Side-chain substitutions in a minibinder for dihydroneopterin aldolase

The starting design is a 93-residue minibinder that lays two helices and a loop against dihydroneopterin aldolase. All structures and binding outcomes here are computational estimates, and none has been measured.

Target sequence: MQSLLSHPSLMDCRRLFLRDYEVWINIGVHDFEKKGEQRVLINVDLYIPLAVSTPKDDELDEVVDYDFIRRTIGLRVKQGHIHLQETLCDDILALMLAHPRVRAARVSTEKPDVYPDCDAVGCEVFGIAEPK

Starting binder sequence: GINLDYDKMSNREVNLVVIIQQLAKIAFAEEEGQDMGLDVLEYGKGELKEILEKGEEYLEENPDSEAYEQFKEMVEYGKEAYKLLEKQVKANQ

In silico complex, binder last:
């Protein structure tokens, strides 16, 4: 997964990431998808300014916590059946960008079990937070 | 709502506050008549209990935090939401 840290507007950021976070959720438009949960892999990159995320005393108080990412995804995926991966991606992105320390985020979702002849189908979105 | 000055908050305070706000929305949506469902209400209640325990621990360990009073207000707001979730779970059992 490529980093955007070389991008001029993100060079003063730290990338915090969650890789291949597996959830079992109700998602999809096909009839077979509406009858049970599917495995979905979720990837999140957060770009957080170094100015607000550089620890000096090696304490959790000094950084953005991965726990935020996992809990936020957990809450979103519990809320009913989702039809489109784009909806899930967009909603997770909006929740990540709502964090006051997050300047930008990249979110992707993959359904690895939909088709027997490909590894996965997925969606990816990137966004930059609106100023405070 | 509570007005927060995030510039005075530590990252731990911000992380906990953001999670409290997200979980409290479950309680208030249910109170406004949205049918969230027992599974969502139980999930929200369990998660909010854990986060509030972390919030109380933070207050005890960091009495001199610049944002102490704002953070404490958010923990109390979360406790109010938790009481709603308890009632809502019982009503849906």
């Amino acid at each position: 997964m490529q980093s955007l840290l070389s991008h001029p507007s993100l060079m003063d950021c730290r990338r915090l990431f969650l890789r291949d976070y597996e959830v079992w959720i109700n998602i999809g438009v096909h009839d077979f998808e509406k009858k049970g949960e599917q495995r979905v892999l979720i990837n999140v990159d957060l770009y957080i300014p170094l100015a607000v995320s550089t620890p000096k005393d090696d304490e959790l108080d000094e950084v953005v916590d991965y726990d935020f990412i996992r809990r936020t995804i957990g809450l979103r995926v519990k809320q009913g059946h989702i039809h489109l991966q784009e909806t899930l991606c967009d909603d997770i992105l909006a929740l990540m960008l709502a964090h006051p320390r997050v300047r930008a985020a990249r979110v992707s979702t993959e359904k690895p079990d939909v088709y027997p002849d490909c590894d996965a189908v997925g969606c990816e979105v990137f966004g930059i937070a609106e100023p405070k | 709502g509570i007005n927060l000055d995030y510039d005075k908050m530590s990252n731990r305070e911000v992380n906990l506050v953001v999670i409290i706000q997200q979980l409290a929305k479950i309680a208030f949506a249910e109170e406004e008549g949205q049918d969230m469902g027992l599974d969502v209400l139980e999930y929200g209640k369990g998660e909010l209990k854990e986060i509030l325990e972390k919030g109380e621990e933070y207050l005890e360990e960091n009495p001199d935090s610049e944002a102490y009073e704002q953070f404490k207000e958010m923990v109390e707001y979360g406790k109010e939401a938790y009481k709603l979730l308890e009632k809502q779970v019982k009503a849906n059992q």

The binder's opening loop and the beginning of helix 1 meet the target around D61 to V63 and H99 to R101. Helix 1 then runs across target F68, T72 and L75, while helix 2 faces target R71 and K78. Below, target residues are always called such, and the rest belong to the binder. Each step begins from the working design, the best so far.

1. Q: What does Q22V do in helix 1? A: The ranking holds about level, so Q22 stays. Glutamine hydrogen-bonds to target T72, whereas the shorter valine only grazes target F68, T72 and L75. Meanwhile N15 trades its bond to target H99 for bonds to the backbone of target V63 and D65, which may offset the loss.

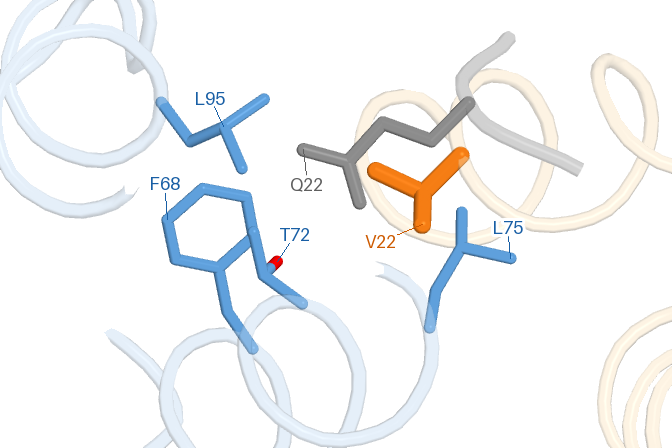
Q22V beside target F68, T72 and L75, with the old side chain gray, the new one orange and target residues blue. These views use one predicted model apiece and draw its polar contacts as dashes; the description keeps to bonds found in a majority of the models.

2. Q: How does R12Q, early in helix 1, fare? A: Computed binding is about the same, and R12 remains. Both side chains rest against target D61, suggesting that this contact does not need a positive charge.

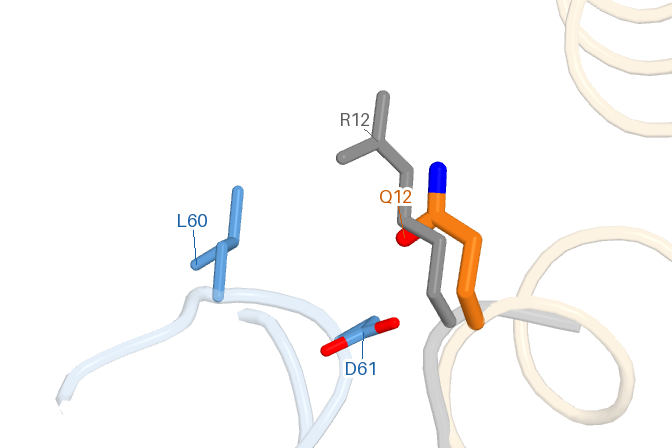
R12Q near target L60 and D61.

3. Q: What about Y43F in helix 2? A: Predicted affinity hardly moves, so Y43 is retained. Phenylalanine is tyrosine without the hydroxyl, and its ring covers the same target residues, G74, L75 and K78. The hydroxyl appears to add little.

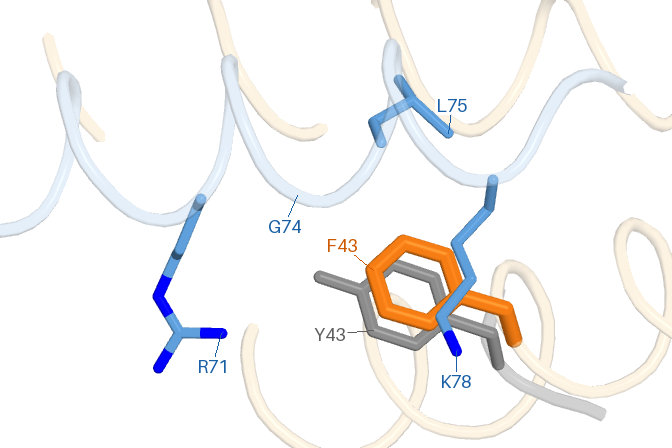
Y43F with target G74, L75 and K78.

4. Q: Where does I19L, in helix 1, rank? A: It ranks higher, and L19 enters the working design. Both isomers lie against target F68 and R71, so the contacts alone do not explain the gain. Leucine branches farther from the backbone, which generally suits a helix and may fit this surface better.

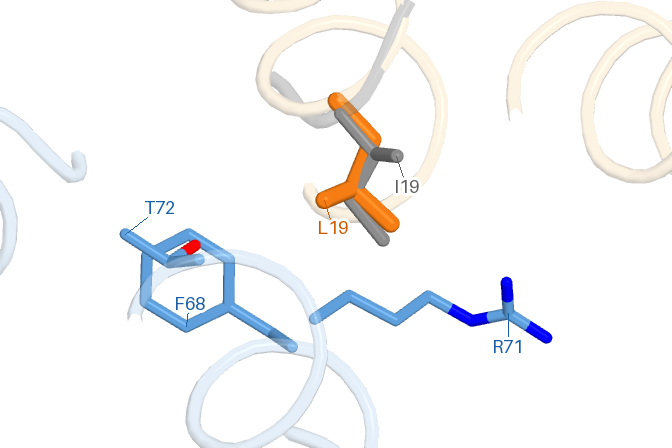
I19L beside target F68, R71 and T72.

5. Q: What follows from Y6I in the opening loop? A: The design is about as likely to bind, by the model, and Y6 stays. Isoleucine preserves both the contact with target P100 and the hydrogen bond to target R101, which uses the binder's backbone and so needs no particular side chain.

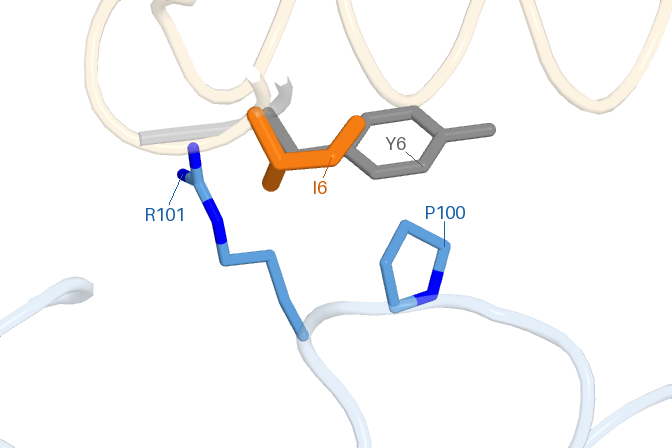
Y6I next to target P100 and R101.

6. Q: How does the design respond to V14E in helix 1? A: Computed binding drops sharply, and V14 is kept. Valine nestles against target P100 and R101, but the variant cannot be placed reliably on the target, leaving its contacts unknown. Burying a charge here probably costs more than the nearby arginine can repay.

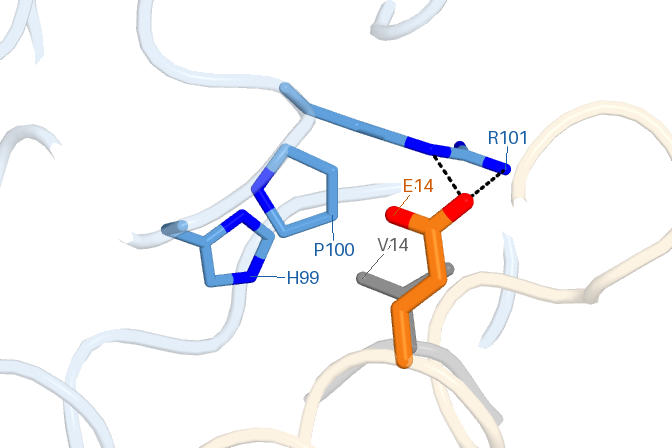
V14E with target H99, P100 and R101.

7. Q: What does R12K do in helix 1? A: Its rank is essentially unchanged, so R12 stays. Lysine leans on target D61 just as arginine and glutamine do, which suggests that various long polar side chains will serve.

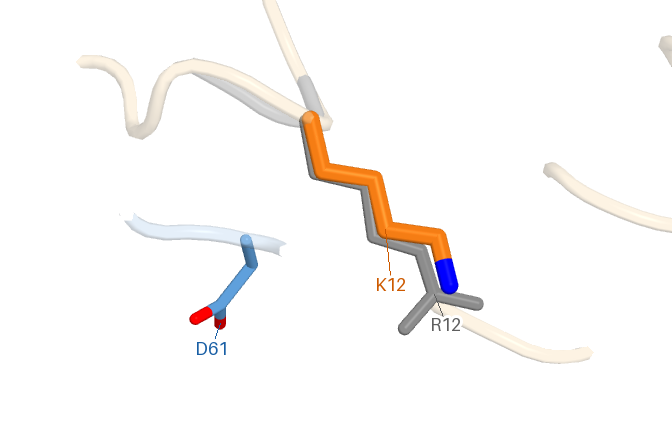
R12K beside target D61.

8. Q: And Y6W, back in the opening loop? A: Predicted affinity is similar, and the substitution is not carried forward. The larger ring still meets target P100, and the backbone still bonds to target R101. Extra bulk seems to make little difference here.

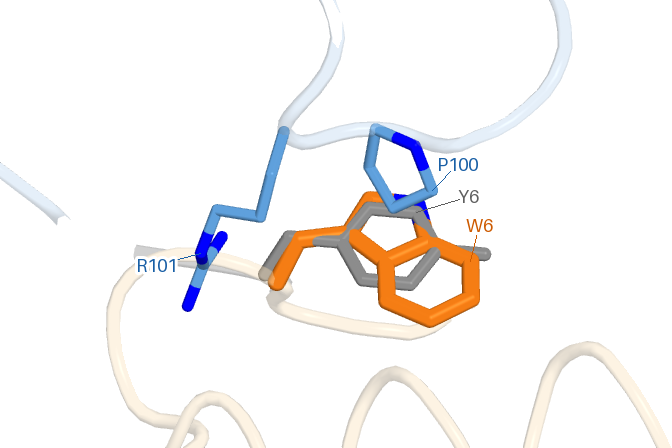
Y6W next to target P100 and R101.

9. Q: What happens with G44A in helix 2? A: Computed binding goes up, and A44 joins the working design. Neither residue makes lasting contact with the target, so the effect is presumably indirect. Alanine favors a helix much more than flexible glycine does, and may steady the stretch carrying Y43 and E47.

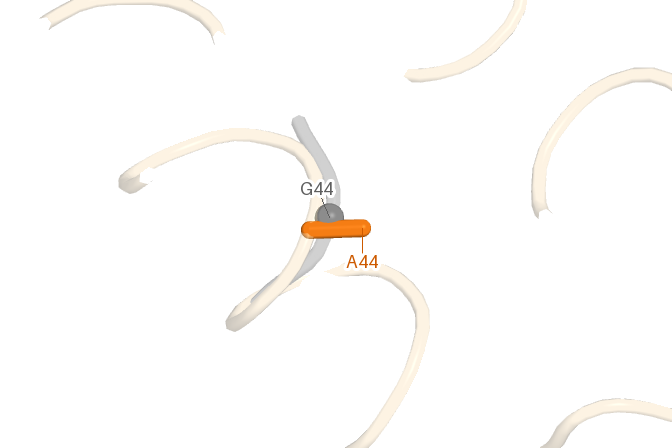
G44A, with no target residue close enough to be drawn.

10. Q: How does I51F fare in helix 2? A: It ranks lower, so I51 remains. Either side chain touches target R71, while N15 shifts from target H99 toward target V63 and D65. A similar shift carries no net penalty in step 1, so the ring's bulk may be the problem, though the contacts do not settle it.

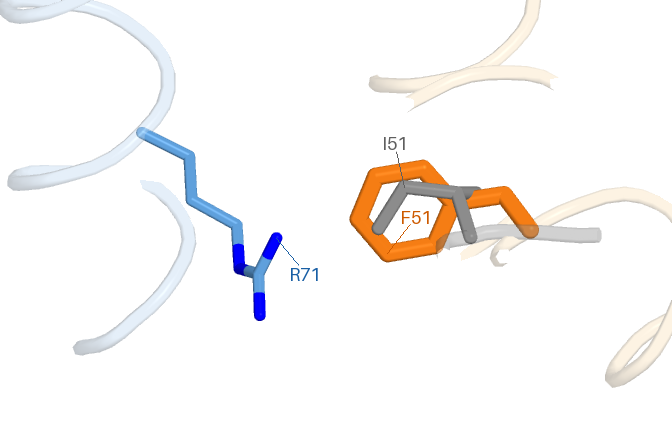
I51F beside target R71.

11. Q: What is the effect of N11S, near the start of helix 1? A: The ranking barely changes, and N11 stays. Serine gives up asparagine's links to target V52, D61 and V64, but still touches target V63 and hydrogen-bonds to target R101 and the backbone of target E62. A new backbone bond between R12 and target D61 may compensate.

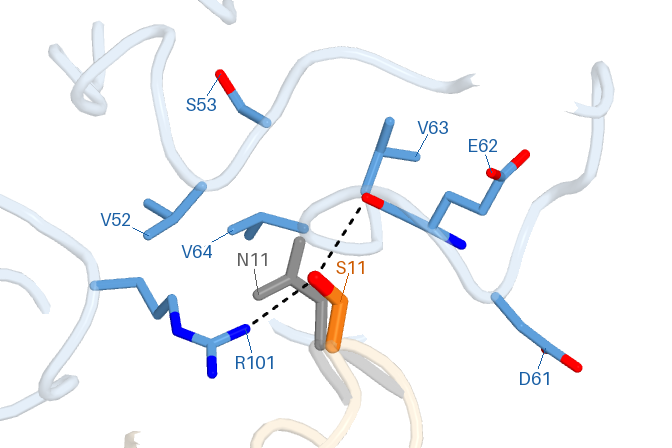
N11S among target V52, D61, E62, V63 and R101.

12. Q: What do L23I in helix 1 and V40A and K54E in helix 2 do together? A: Predicted affinity is higher, and all three pass into the working design. K54 holds a positive charge near the positive target R71, whereas E54 forms a salt bridge with it. I23 keeps leucine's contact with target L75, and A40 meets target K78 as well as valine's partner, target Q79. M36 also reaches target Q79, while I51 eases away from target R71. Turning repulsion into attraction is a plausible reason for the gain, but no substitution is tested alone.

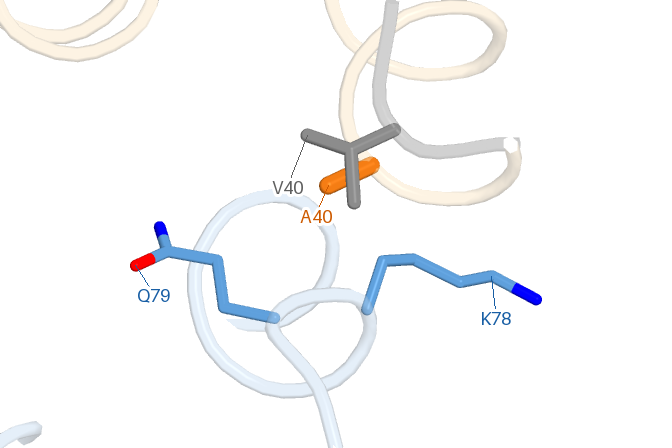
V40A with target K78 and Q79.

13. Q: What comes of combining N15R and V18H in helix 1 with Y43W in helix 2? A: The variant is far less likely to bind, by the model, and is set aside. R15 loses asparagine's hydrogen bond to target H99, lies against target D65 and brings positive charge close to target R71. The more polar H18 keeps target F68 and H99 but exchanges target P100 for target A98, while W43 retains tyrosine's partners. Q22 also loses its bond to target T72. Repulsion and disturbed nonpolar packing could both contribute, though their shares cannot be separated.

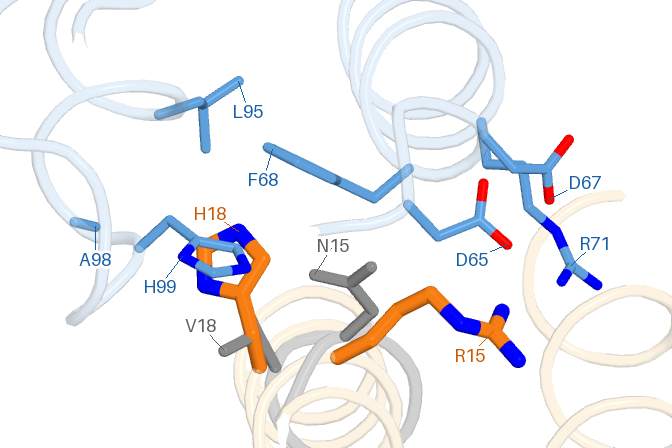
V18H and N15R near target D65, F68, R71, A98 and H99.

14. Q: Where does I51W in helix 2 land? A: Computed binding goes down, and I51 is kept. Tryptophan, like isoleucine at this stage, only brushes target R71. Despite new contacts elsewhere, E50 loses its salt bridge to target R71 and L19 parts from target F68. As with I51F, a large ring may unsettle the interface.

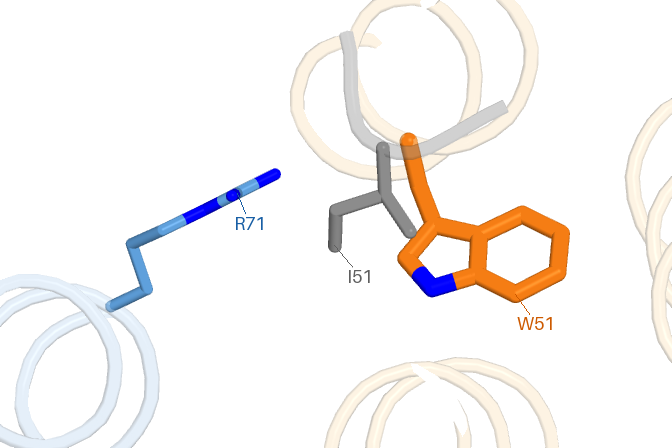
I51W beside target R71.

15. Q: How about Y43E in helix 2? A: The two designs rank about equally, so Y43 stays. Glutamate lets go of target G74 but still lies along target L75 and K78, without a salt bridge to the lysine. An aromatic ring appears optional here.

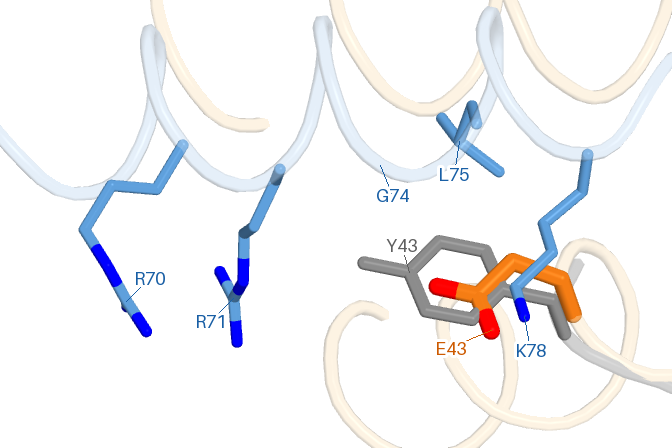
Y43E with target G74, L75 and K78.

16. Q: What results from L19I and I26V in helix 1, plus A40G in helix 2? A: Predicted affinity is lower, and none is adopted. I19 keeps target F68 but loses target R71, and V26 still touches target L75. G40 replaces alanine's contacts with target K78 and Q79 by a backbone hydrogen bond to that lysine. The decline fits with reversing step 4, although the two smaller residues may also matter.

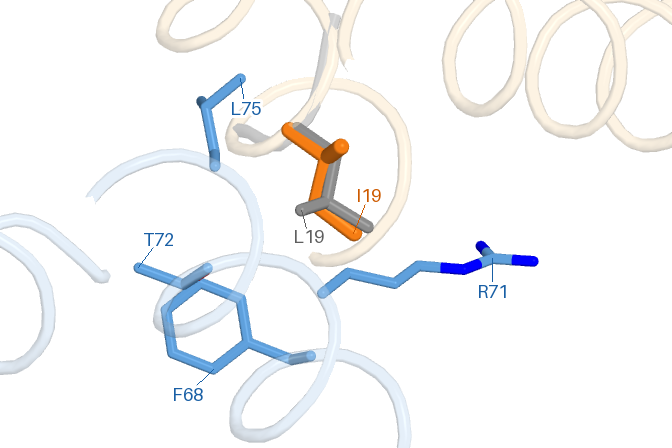
L19I near target F68, R71, T72 and L75.

17. Q: How does Q22V in helix 1 fare alongside A40L and L48F in helix 2? A: The combination ranks lower, leaving the working design as it is. V22 gives up the hydrogen bond to target T72 and only skims target L75. L40 adds target L75 to alanine's contacts, but M36 loses target Q79. Position 48 has no stable target contact either way. Since Q22V alone is neutral in step 1, the added bulk at 40 or 48 may be responsible, though the design has changed since then.

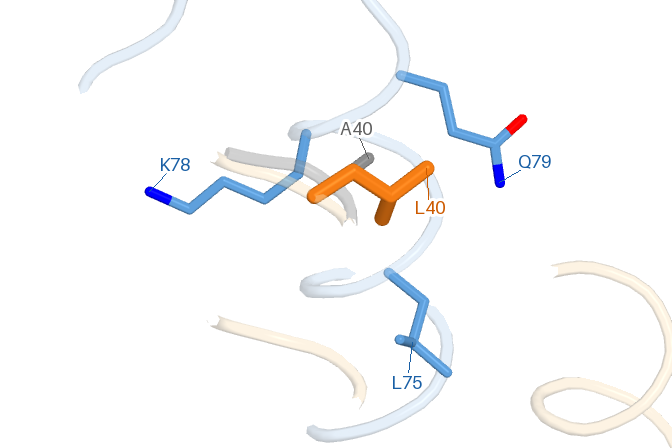
A40L with target L75, K78 and Q79.

The best design overall is the one from step 12, carrying I19L, L23I, V40A, G44A and K54E. It ranks far higher than the start, and its interface is predicted with confidence.

Final binder sequence: GINLDYDKMSNREVNLVVLIQQIAKIAFAEEEGQDMGLDALEYAKGELKEILEEGEEYLEENPDSEAYEQFKEMVEYGKEAYKLLEKQVKANQ

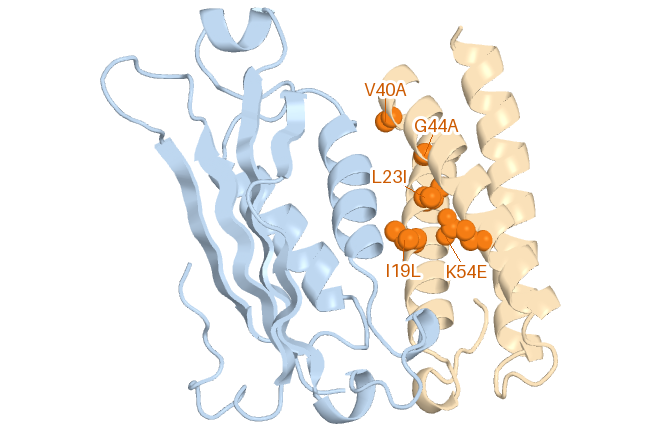
The final complex, with the target pale blue, the binder pale orange and side chains that differ from the start as orange spheres.

Against this target, the predictions favor a nonpolar face on helix 1: V14 and V18 by target P100, leucine at 19 against target F68 and R71, and I23 and I26 over target L75. Hydrogen bonds from N11, N15 and Q22 accompany that face, although single substitutions at 11 and 22 are tolerated, as they are at 6, 12 and 43. On helix 2, the favored design surrounds target R71 with E47, E50 and E54, and has alanine at 40 and 44.

The predictions argue against glutamate at 14 and aromatic rings at 51. With less certainty, because the evidence comes from combined substitutions, they also discourage positive charge near target R71.